Editing a minibinder against an Rrf2 family regulator

The target was an Rrf2 family transcriptional regulator from a Hydrogenedentes bacterium.

Target sequence: MNFYSGDQMEYSLYSIWFPNFRRIAEMFSNTTIVAIQCVLLIAKIQKDKPIPHETLSQHIDISASYLSKILTTLVKSGILIAHRGPSGGFTLSTPPELITLLDIVEACEGKILGDYCSDTNDLEKVCNYHRAMLEVRTSLIKTLKKWDVKRLLEKPLPHKDIYDKVNCKMKCLNTERKNYITPTRNFK

Starting binder: ESLLARIFRAFEDLDADGGERHLRELARQDPQRARAVIRQLQIRYGGPELPRLRAVLERVMADLNA

Here is the predicted structure of the unmutated complex.
Amino acid sequence: MNFYSGDQMEYSLYSIWFPNFRRIAEMFSNTTIVAIQCVLLIAKIQKDKPIPHETLSQHIDISASYLSKILTTLVKSGILIAHRGPSGGFTLSTPPELITLLDIVEACEGKILGDYCSDTNDLEKVCNYHRAMLEVRTSLIKTLKKWDVKRLLEKPLPHKDIYDKVNCKMKCLNTERKNYITPTRNFK
Amino acid sequence: ESLLARIFRAFEDLDADGGERHLRELARQDPQRARAVIRQLQIRYGGPELPRLRAVLERVMADLNA
Repeated sequence: MNFYSGDQMEYSLYSIWFPNFRRIAEMFSNTTIVAIQCVLLIAKIQKDKPIPHETLSQHIDISASYLSKILTTLVKSGILIAHRGPSGGFTLSTPPELITLLDIVEACEGKILGDYCSDTNDLEKVCNYHRAMLEVRTSLIKTLKKWDVKRLLEKPLPHKDIYDKVNCKMKCLNTERKNYITPTRNFK
Repeated sequence: ESLLARIFRAFEDLDADGGERHLRELARQDPQRARAVIRQLQIRYGGPELPRLRAVLERVMADLNA
């Protein structure tokens, strides 16, 4: 599905054709996308100090209460540690190479399960729908495990030649530019 | 290989005894981090299909909270 990023499909046309396919076309919920942004941003900025909520809020353009809910989810899932006090904030619980996209996705979406029984691995006796769903689940898990936070941060932003021409979801990771979001300019 | 890496590899390899040994070592060194790591592992390994690994996670967490 994600291999069609180069093909133009207007959002309105896509909605007409697949009104209930938003979940498939937008593989992860907005909560999951923001959680990925939070984890990557913390990993990118963190040296030995917790990252305050306010610092994350400066880079991620969502309400403070929504950001707090996402950070709470990440703490409850063990991906982040919350630190209290005036020097407090959030840190990764483990090094970036031990945190995968799978970890973040399952923290937000729940464990990835197939729409097939898990009672047998005898592929000769299961129906082909079971086989197909097992392949989808296996491929998804394998791919999400491969992409850990350290690997994602090897190229966190689009190439500078196209940066201003694309609407990358990870532009909030640009900690060396002012990340002013100017919605009124986008309307004109 | 770091202690954290040994913990994650033991759970990936379904090695409950090794996983428990490494987790308890982390719990001695850094209880707050041990709690976070257990929560992370519970998402993937805390289900009924992996009862030995689930028991390790529940047992070490219970001891940390005692």

Every structure here was computed, and every gain or loss was an estimate rather than a measurement.

The first trial made H22D+I43N in the starting binder, our initial template. H22, in the second helix, had no steady contact, while I43, in the third, packed against the target's S77, E106 and A107. Predicted binding was stronger, and this became the template. D22 stayed out of contact, but N43 hydrogen-bonded to the backbone of target S77 and, through its own backbone, to target K111. Binder F8, Q40 and R44 also picked up target L98, although binder E12 lost its salt bridge to target K145. The new hydrogen bonds may have helped, but neither edit was tested alone.

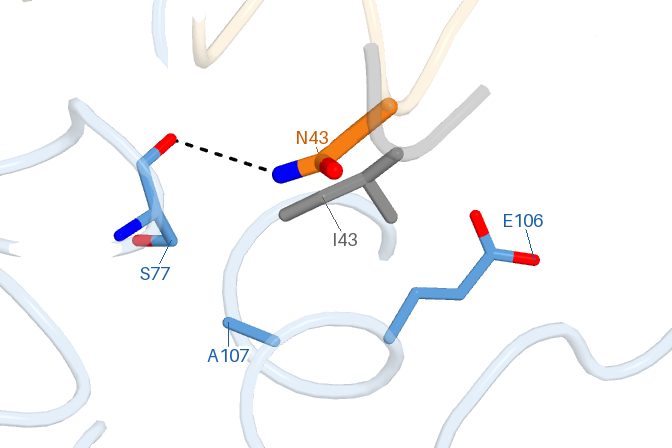
I43N beside target S77, E106 and A107, with the old side chain gray, the new one orange and target residues blue. In every panel, a dashed line is a polar contact in that particular model; a bond that most other predictions lack is treated as absent in the text.

Next came A5G+R33D. In the first helix, A5 only grazed target L98; in the third, R33 lay against target I81 and hydrogen-bonded to the backbone of L92 and S93. The variant was far inferior by the score, with no reliable placement on the target. Aspartate lacks arginine's reach and hydrogen-bond donors, and glycine tends to loosen a helix, so either could have been responsible.

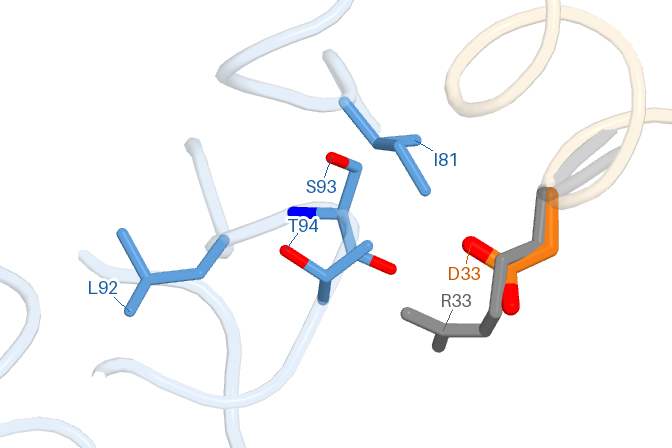
R33D laid onto the earlier pose, near target I81, L92, S93 and T94.

F8L+A36L+Q40R+R44W changed both contacting helices. F8 had rested on target T94 and L98, and A36 on G78 and I81. Q40 had hydrogen-bonded to target S77, S93, L98 and D103, while R44 bonded to L98 and formed a salt bridge with D103. This combination came out far behind in the prediction, and its binding mode was uncertain. Crowding at position 36, a smaller side chain at 8 and the lost charge at 44 were all plausible causes.

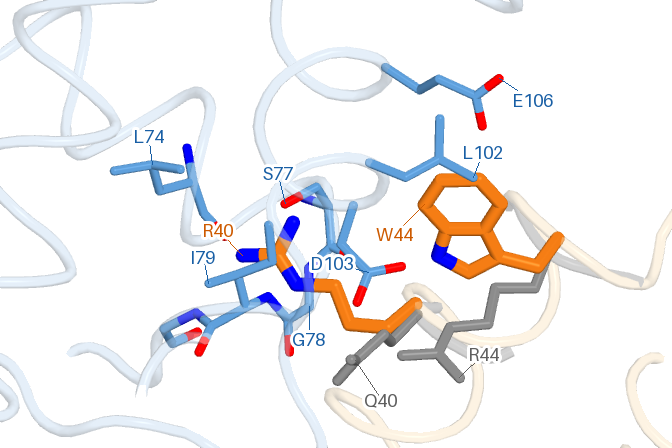
Q40R+R44W laid onto the earlier pose, with target residues including S77, D103 and E106.

L4W+F8Q replaced the first-helix residues that covered the target's T94, P95 and L98. Predicted binding was much weaker, and no dependable complex emerged. I would infer that this largely nonpolar patch was poorly served by a polar glutamine, a bulky tryptophan, or both.

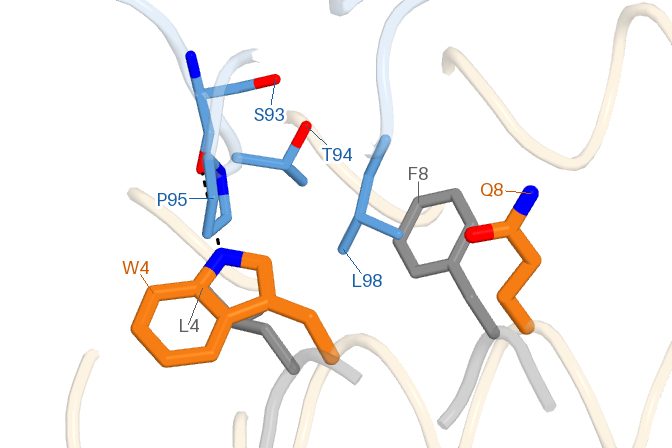
L4W+F8Q near target S93, T94, P95 and L98.

With F8V+R33L, the edits fell on the ring against target T94 and L98 and on the arginine spanning target I81, L92 and S93. The result was far inferior by the score and could not be positioned with confidence. Valine offers less surface than phenylalanine, and a leucine side chain cannot donate hydrogen bonds, so both sites probably had something to lose.

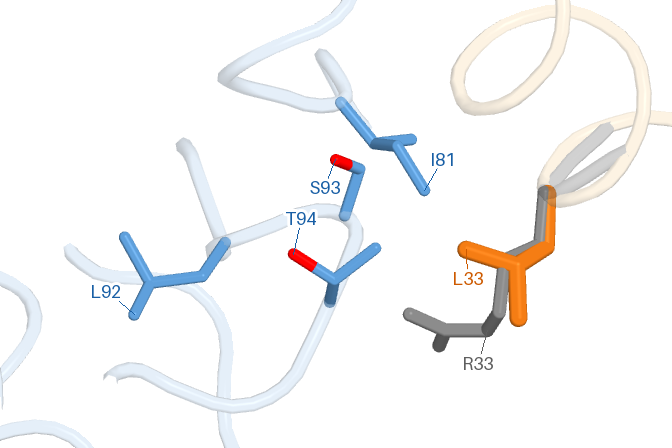
R33L laid onto the earlier pose, beside target I81, L92, S93 and T94.

Then came G18A+Q40R+N43I. G18, in the second helix, had no lasting contact; Q40 bonded to target S77, S93, L98 and D103, and N43 to S77 and K111. This variant came out ahead in the prediction and became the template. R40 kept the backbone bonds to target S77 and L98, packed on G78 and I79, bonded to T94 and paired with the acidic D103. The restored I43 packed on target S77 and E106. Binder E12 regained target K145, and binder R44 reached L102 and E106, though a few contacts elsewhere lapsed. Fuller packing and charge pairing may explain the gain, and A18, still out of contact, may have steadied its helix. Evidently Q40R could be accommodated, despite the earlier result.

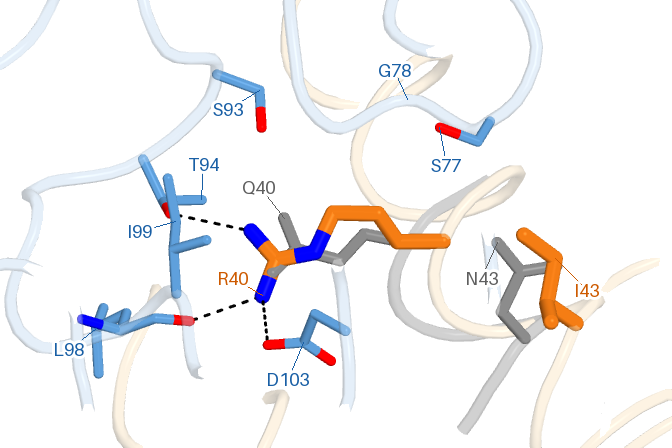
Q40R+N43I among target residues including S77, G78, T94 and D103.

L4N+E49Q altered a leucine lying on target T94 and a loop glutamate salt-bridged to target K111. Predicted binding was weaker. N4 still packed on target T94 and added L98, but Q49 merely brushed K111 and S118. Losing the charge pair, or putting an amide on a nonpolar patch, could account for the decline.

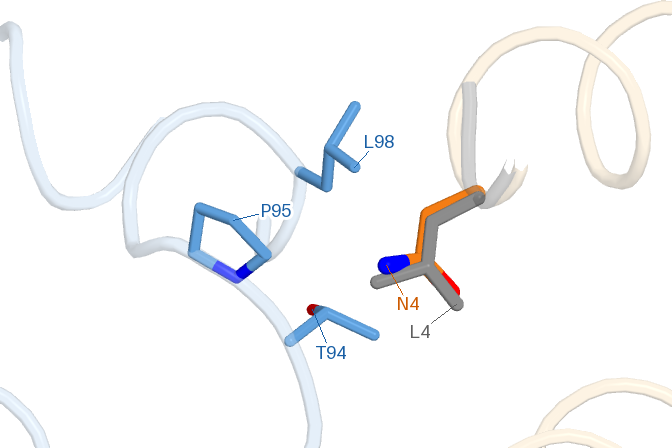
L4N beside target T94, P95 and L98.

In F8H+V37T+E49D, the old residues were F8 on target T94 and L98, the third helix's V37 lightly touching T94, and E49 paired with K111. The variant fell far behind in the prediction. H8 scarcely reached target T94, T37 had no steady partner, and D49 only skimmed K111, although binder A5 settled onto L98. Histidine was probably too polar to stand in for phenylalanine, and aspartate may have been too short for the salt bridge.

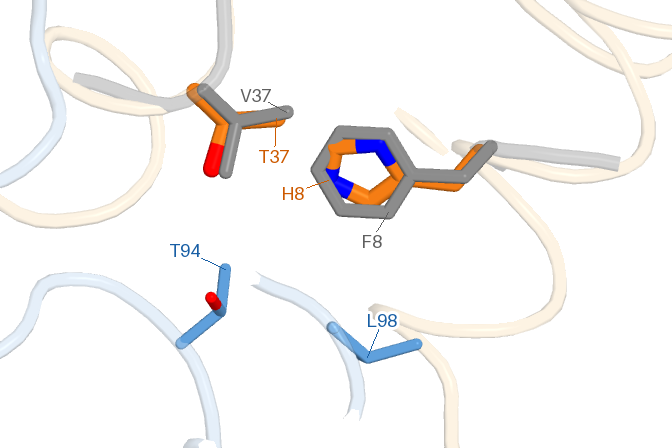
F8H+V37T near target T94 and L98.

The next trial was L14Q+R35E+R40M+E58N. Of these, only R40 had steady contacts, with target S77, G78, I79, T94, L98 and D103; L14 sat in a loop, R35 in the third helix and E58 in the fourth. The variant was superior by the score and took over as the template. M40 kept the backbone bond to target S77 and packed on G78, I79 and D103, giving up arginine's side-chain bonds. Binder L4 recovered target P95, Q32 its bond to A82 and I43 its bond to K111, while contacts with target L102 and E106 faded. Flexible, unbranched methionine may have fitted this site well, but the other edits, still out of contact, could have contributed through folding or overall charge.

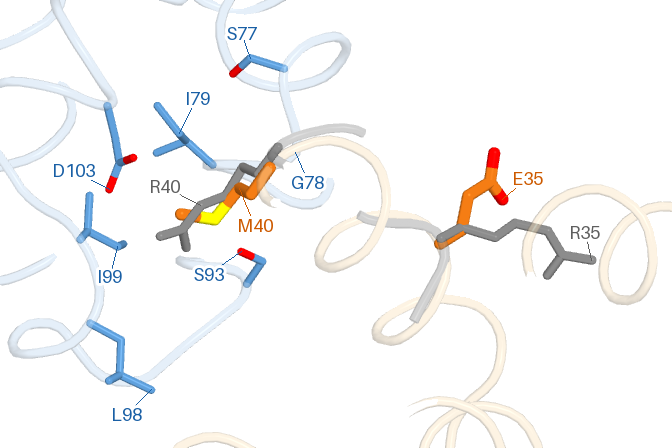
R40M+R35E, with target residues including S77, G78, I79 and D103.

A5G+E12F+Q32R+A36V followed. A5 had been just within reach of target L98, and E12 had paired with K145. In the third helix, Q32 had packed on target I81 and bonded to the A82 backbone, while A36 sat against G78 and I81. Predicted binding was far weaker, with no trustworthy arrangement of the chains. Phenylalanine could not preserve the salt bridge and valine may have crowded the target, but the causes could not be separated.

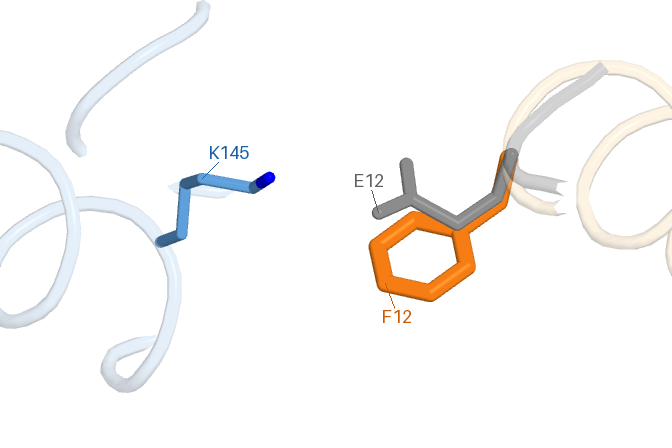
E12F laid onto the earlier pose, near target K145.

F8Y+E12Q+R33W+R39G involved F8 on target T94 and L98, E12 on K145, R33 on I81 and S93, and the third helix's R39, which skirted target V75 through G78. By the score, this was far inferior, and the prediction found no convincing pose. Added bulk, a lost charge pair or a glycine within the helix might each have hurt.

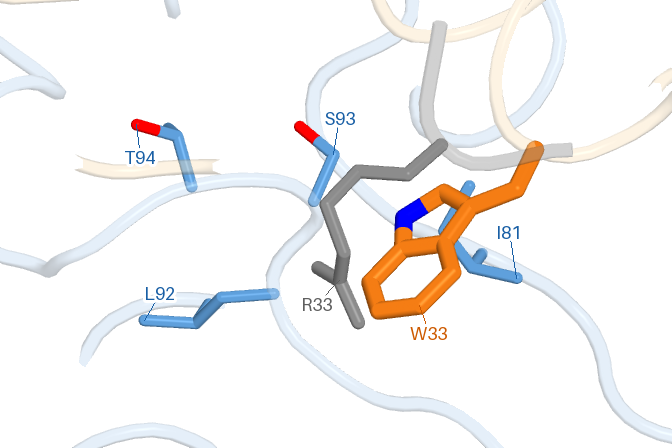
R33W near target I81, L92, S93 and T94.

Q32F+R39D exchanged the glutamine holding target I81 and A82 and the arginine lightly touching V75 through G78. It came out far behind in the prediction. F32 made no steady contact, D39 only grazed target K76, S77 and G78, and binder R33 lost its packing on S93. The ring apparently failed to replace glutamine's grip, and the aspartate formed no salt bridge with target K76.

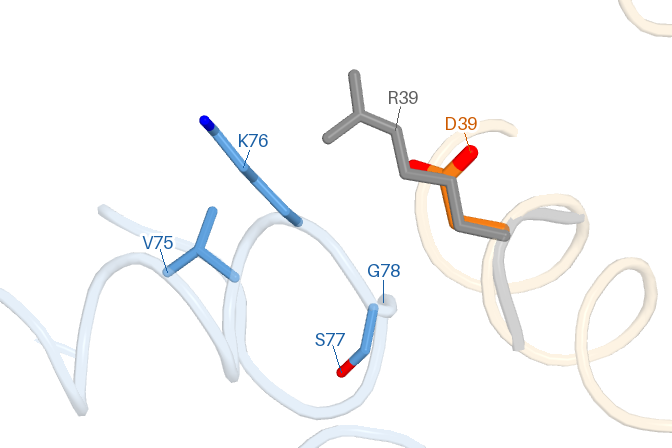
R39D beside target V75, K76, S77 and G78.

R33M+V37K+M40N ran along the third helix, where R33 held target I81 and S93, V37 brushed S93 and T94, and M40 met S77, G78, I79 and D103. Predicted binding was much weaker, and the binder's position was unresolved. Removing arginine's donors, introducing a charge at position 37 or shortening residue 40 could each have unsettled this face.

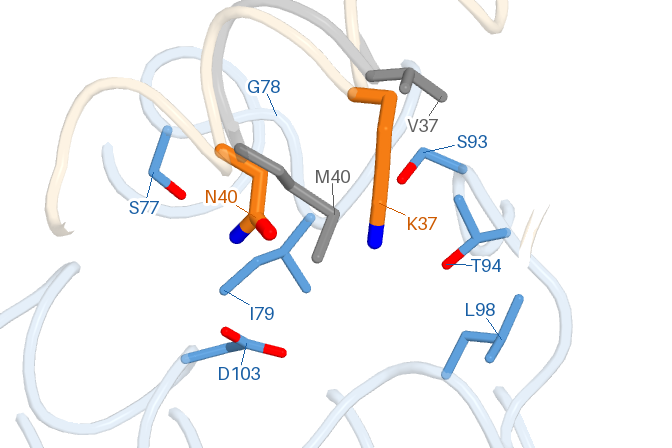
M40N+V37K among target residues including G78, I79, T94 and D103.

R33S+M40L again changed the arginine on target I81 and S93 and the methionine on G78, I79 and D103. The pair was inferior by the score. S33 made only glancing contact with target I81, while L40 kept S77, G78 and D103 but missed I79. Both replacements seemed to lack reach.

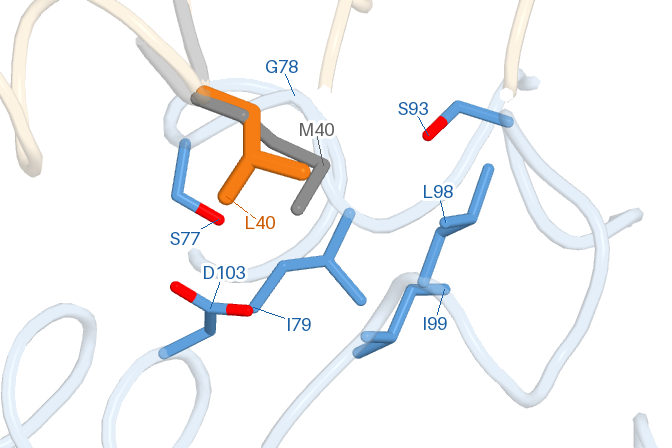
M40L with target residues including S77, G78, I79 and D103.

R33Q+A36Y+M40H altered those same positions and the alanine between them, which lay on target G78 and I81. The prediction put it far behind. Q33 kept the backbone bond to target S93 but lost its packing. Y36 added target L80, and H40 traded I79 for I99 and hydrogen-bonded to D103. Meanwhile, binder L4 left target T94, and binder Q32 left I81 and A82. The rings may have gained local contacts by displacing their neighbors.

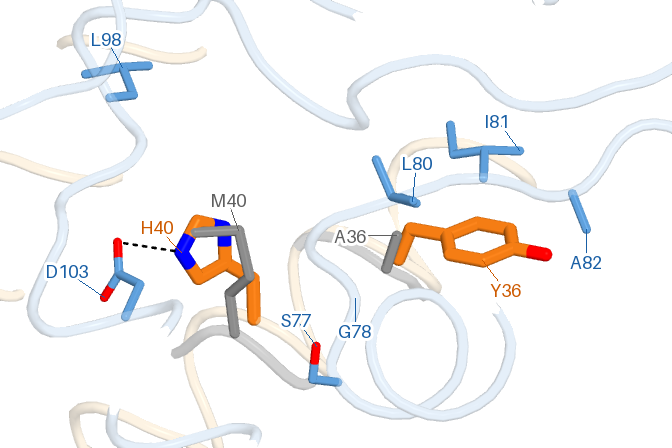
M40H+A36Y with target residues including G78, L80, I81 and D103.

The best design overall was therefore the template from the ninth trial. It carried L14Q+G18A+H22D+R35E+Q40M+E58N, with position 43 back to isoleucine. It was far superior to the start by the score, and its interface was confidently predicted.

Final binder: ESLLARIFRAFEDQDADAGERDLRELARQDPQRAEAVIRMLQIRYGGPELPRLRAVLNRVMADLNA

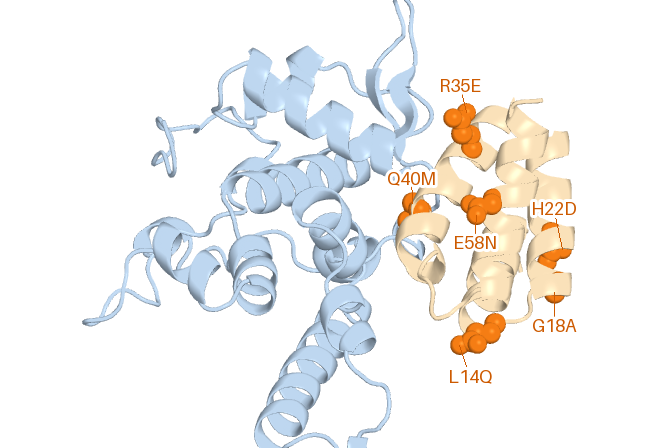
The final complex, with the target pale blue, the binder pale orange and side chains that differ from the start as orange spheres.

So what did this target want? Since edits always came in groups, these preferences remained inferences. In the binder's first helix, the predictions favored nonpolar L4 and F8 over target T94, P95 and L98, with acidic E12 near K145. In the third, they favored the hydrogen-bonding Q32 and R33 along target I81, A82 and S93, and a small A36 against G78. Position 40 did best with a long, flexible side chain reaching target I79, methionine or else arginine. Position 43 worked with isoleucine or asparagine beside target S77, and basic R44 complemented target D103. The predictions argued against replacing F8 or R33, enlarging A36, putting glycine in the contacting helices, and shortening or neutralizing binder E49 near target K111.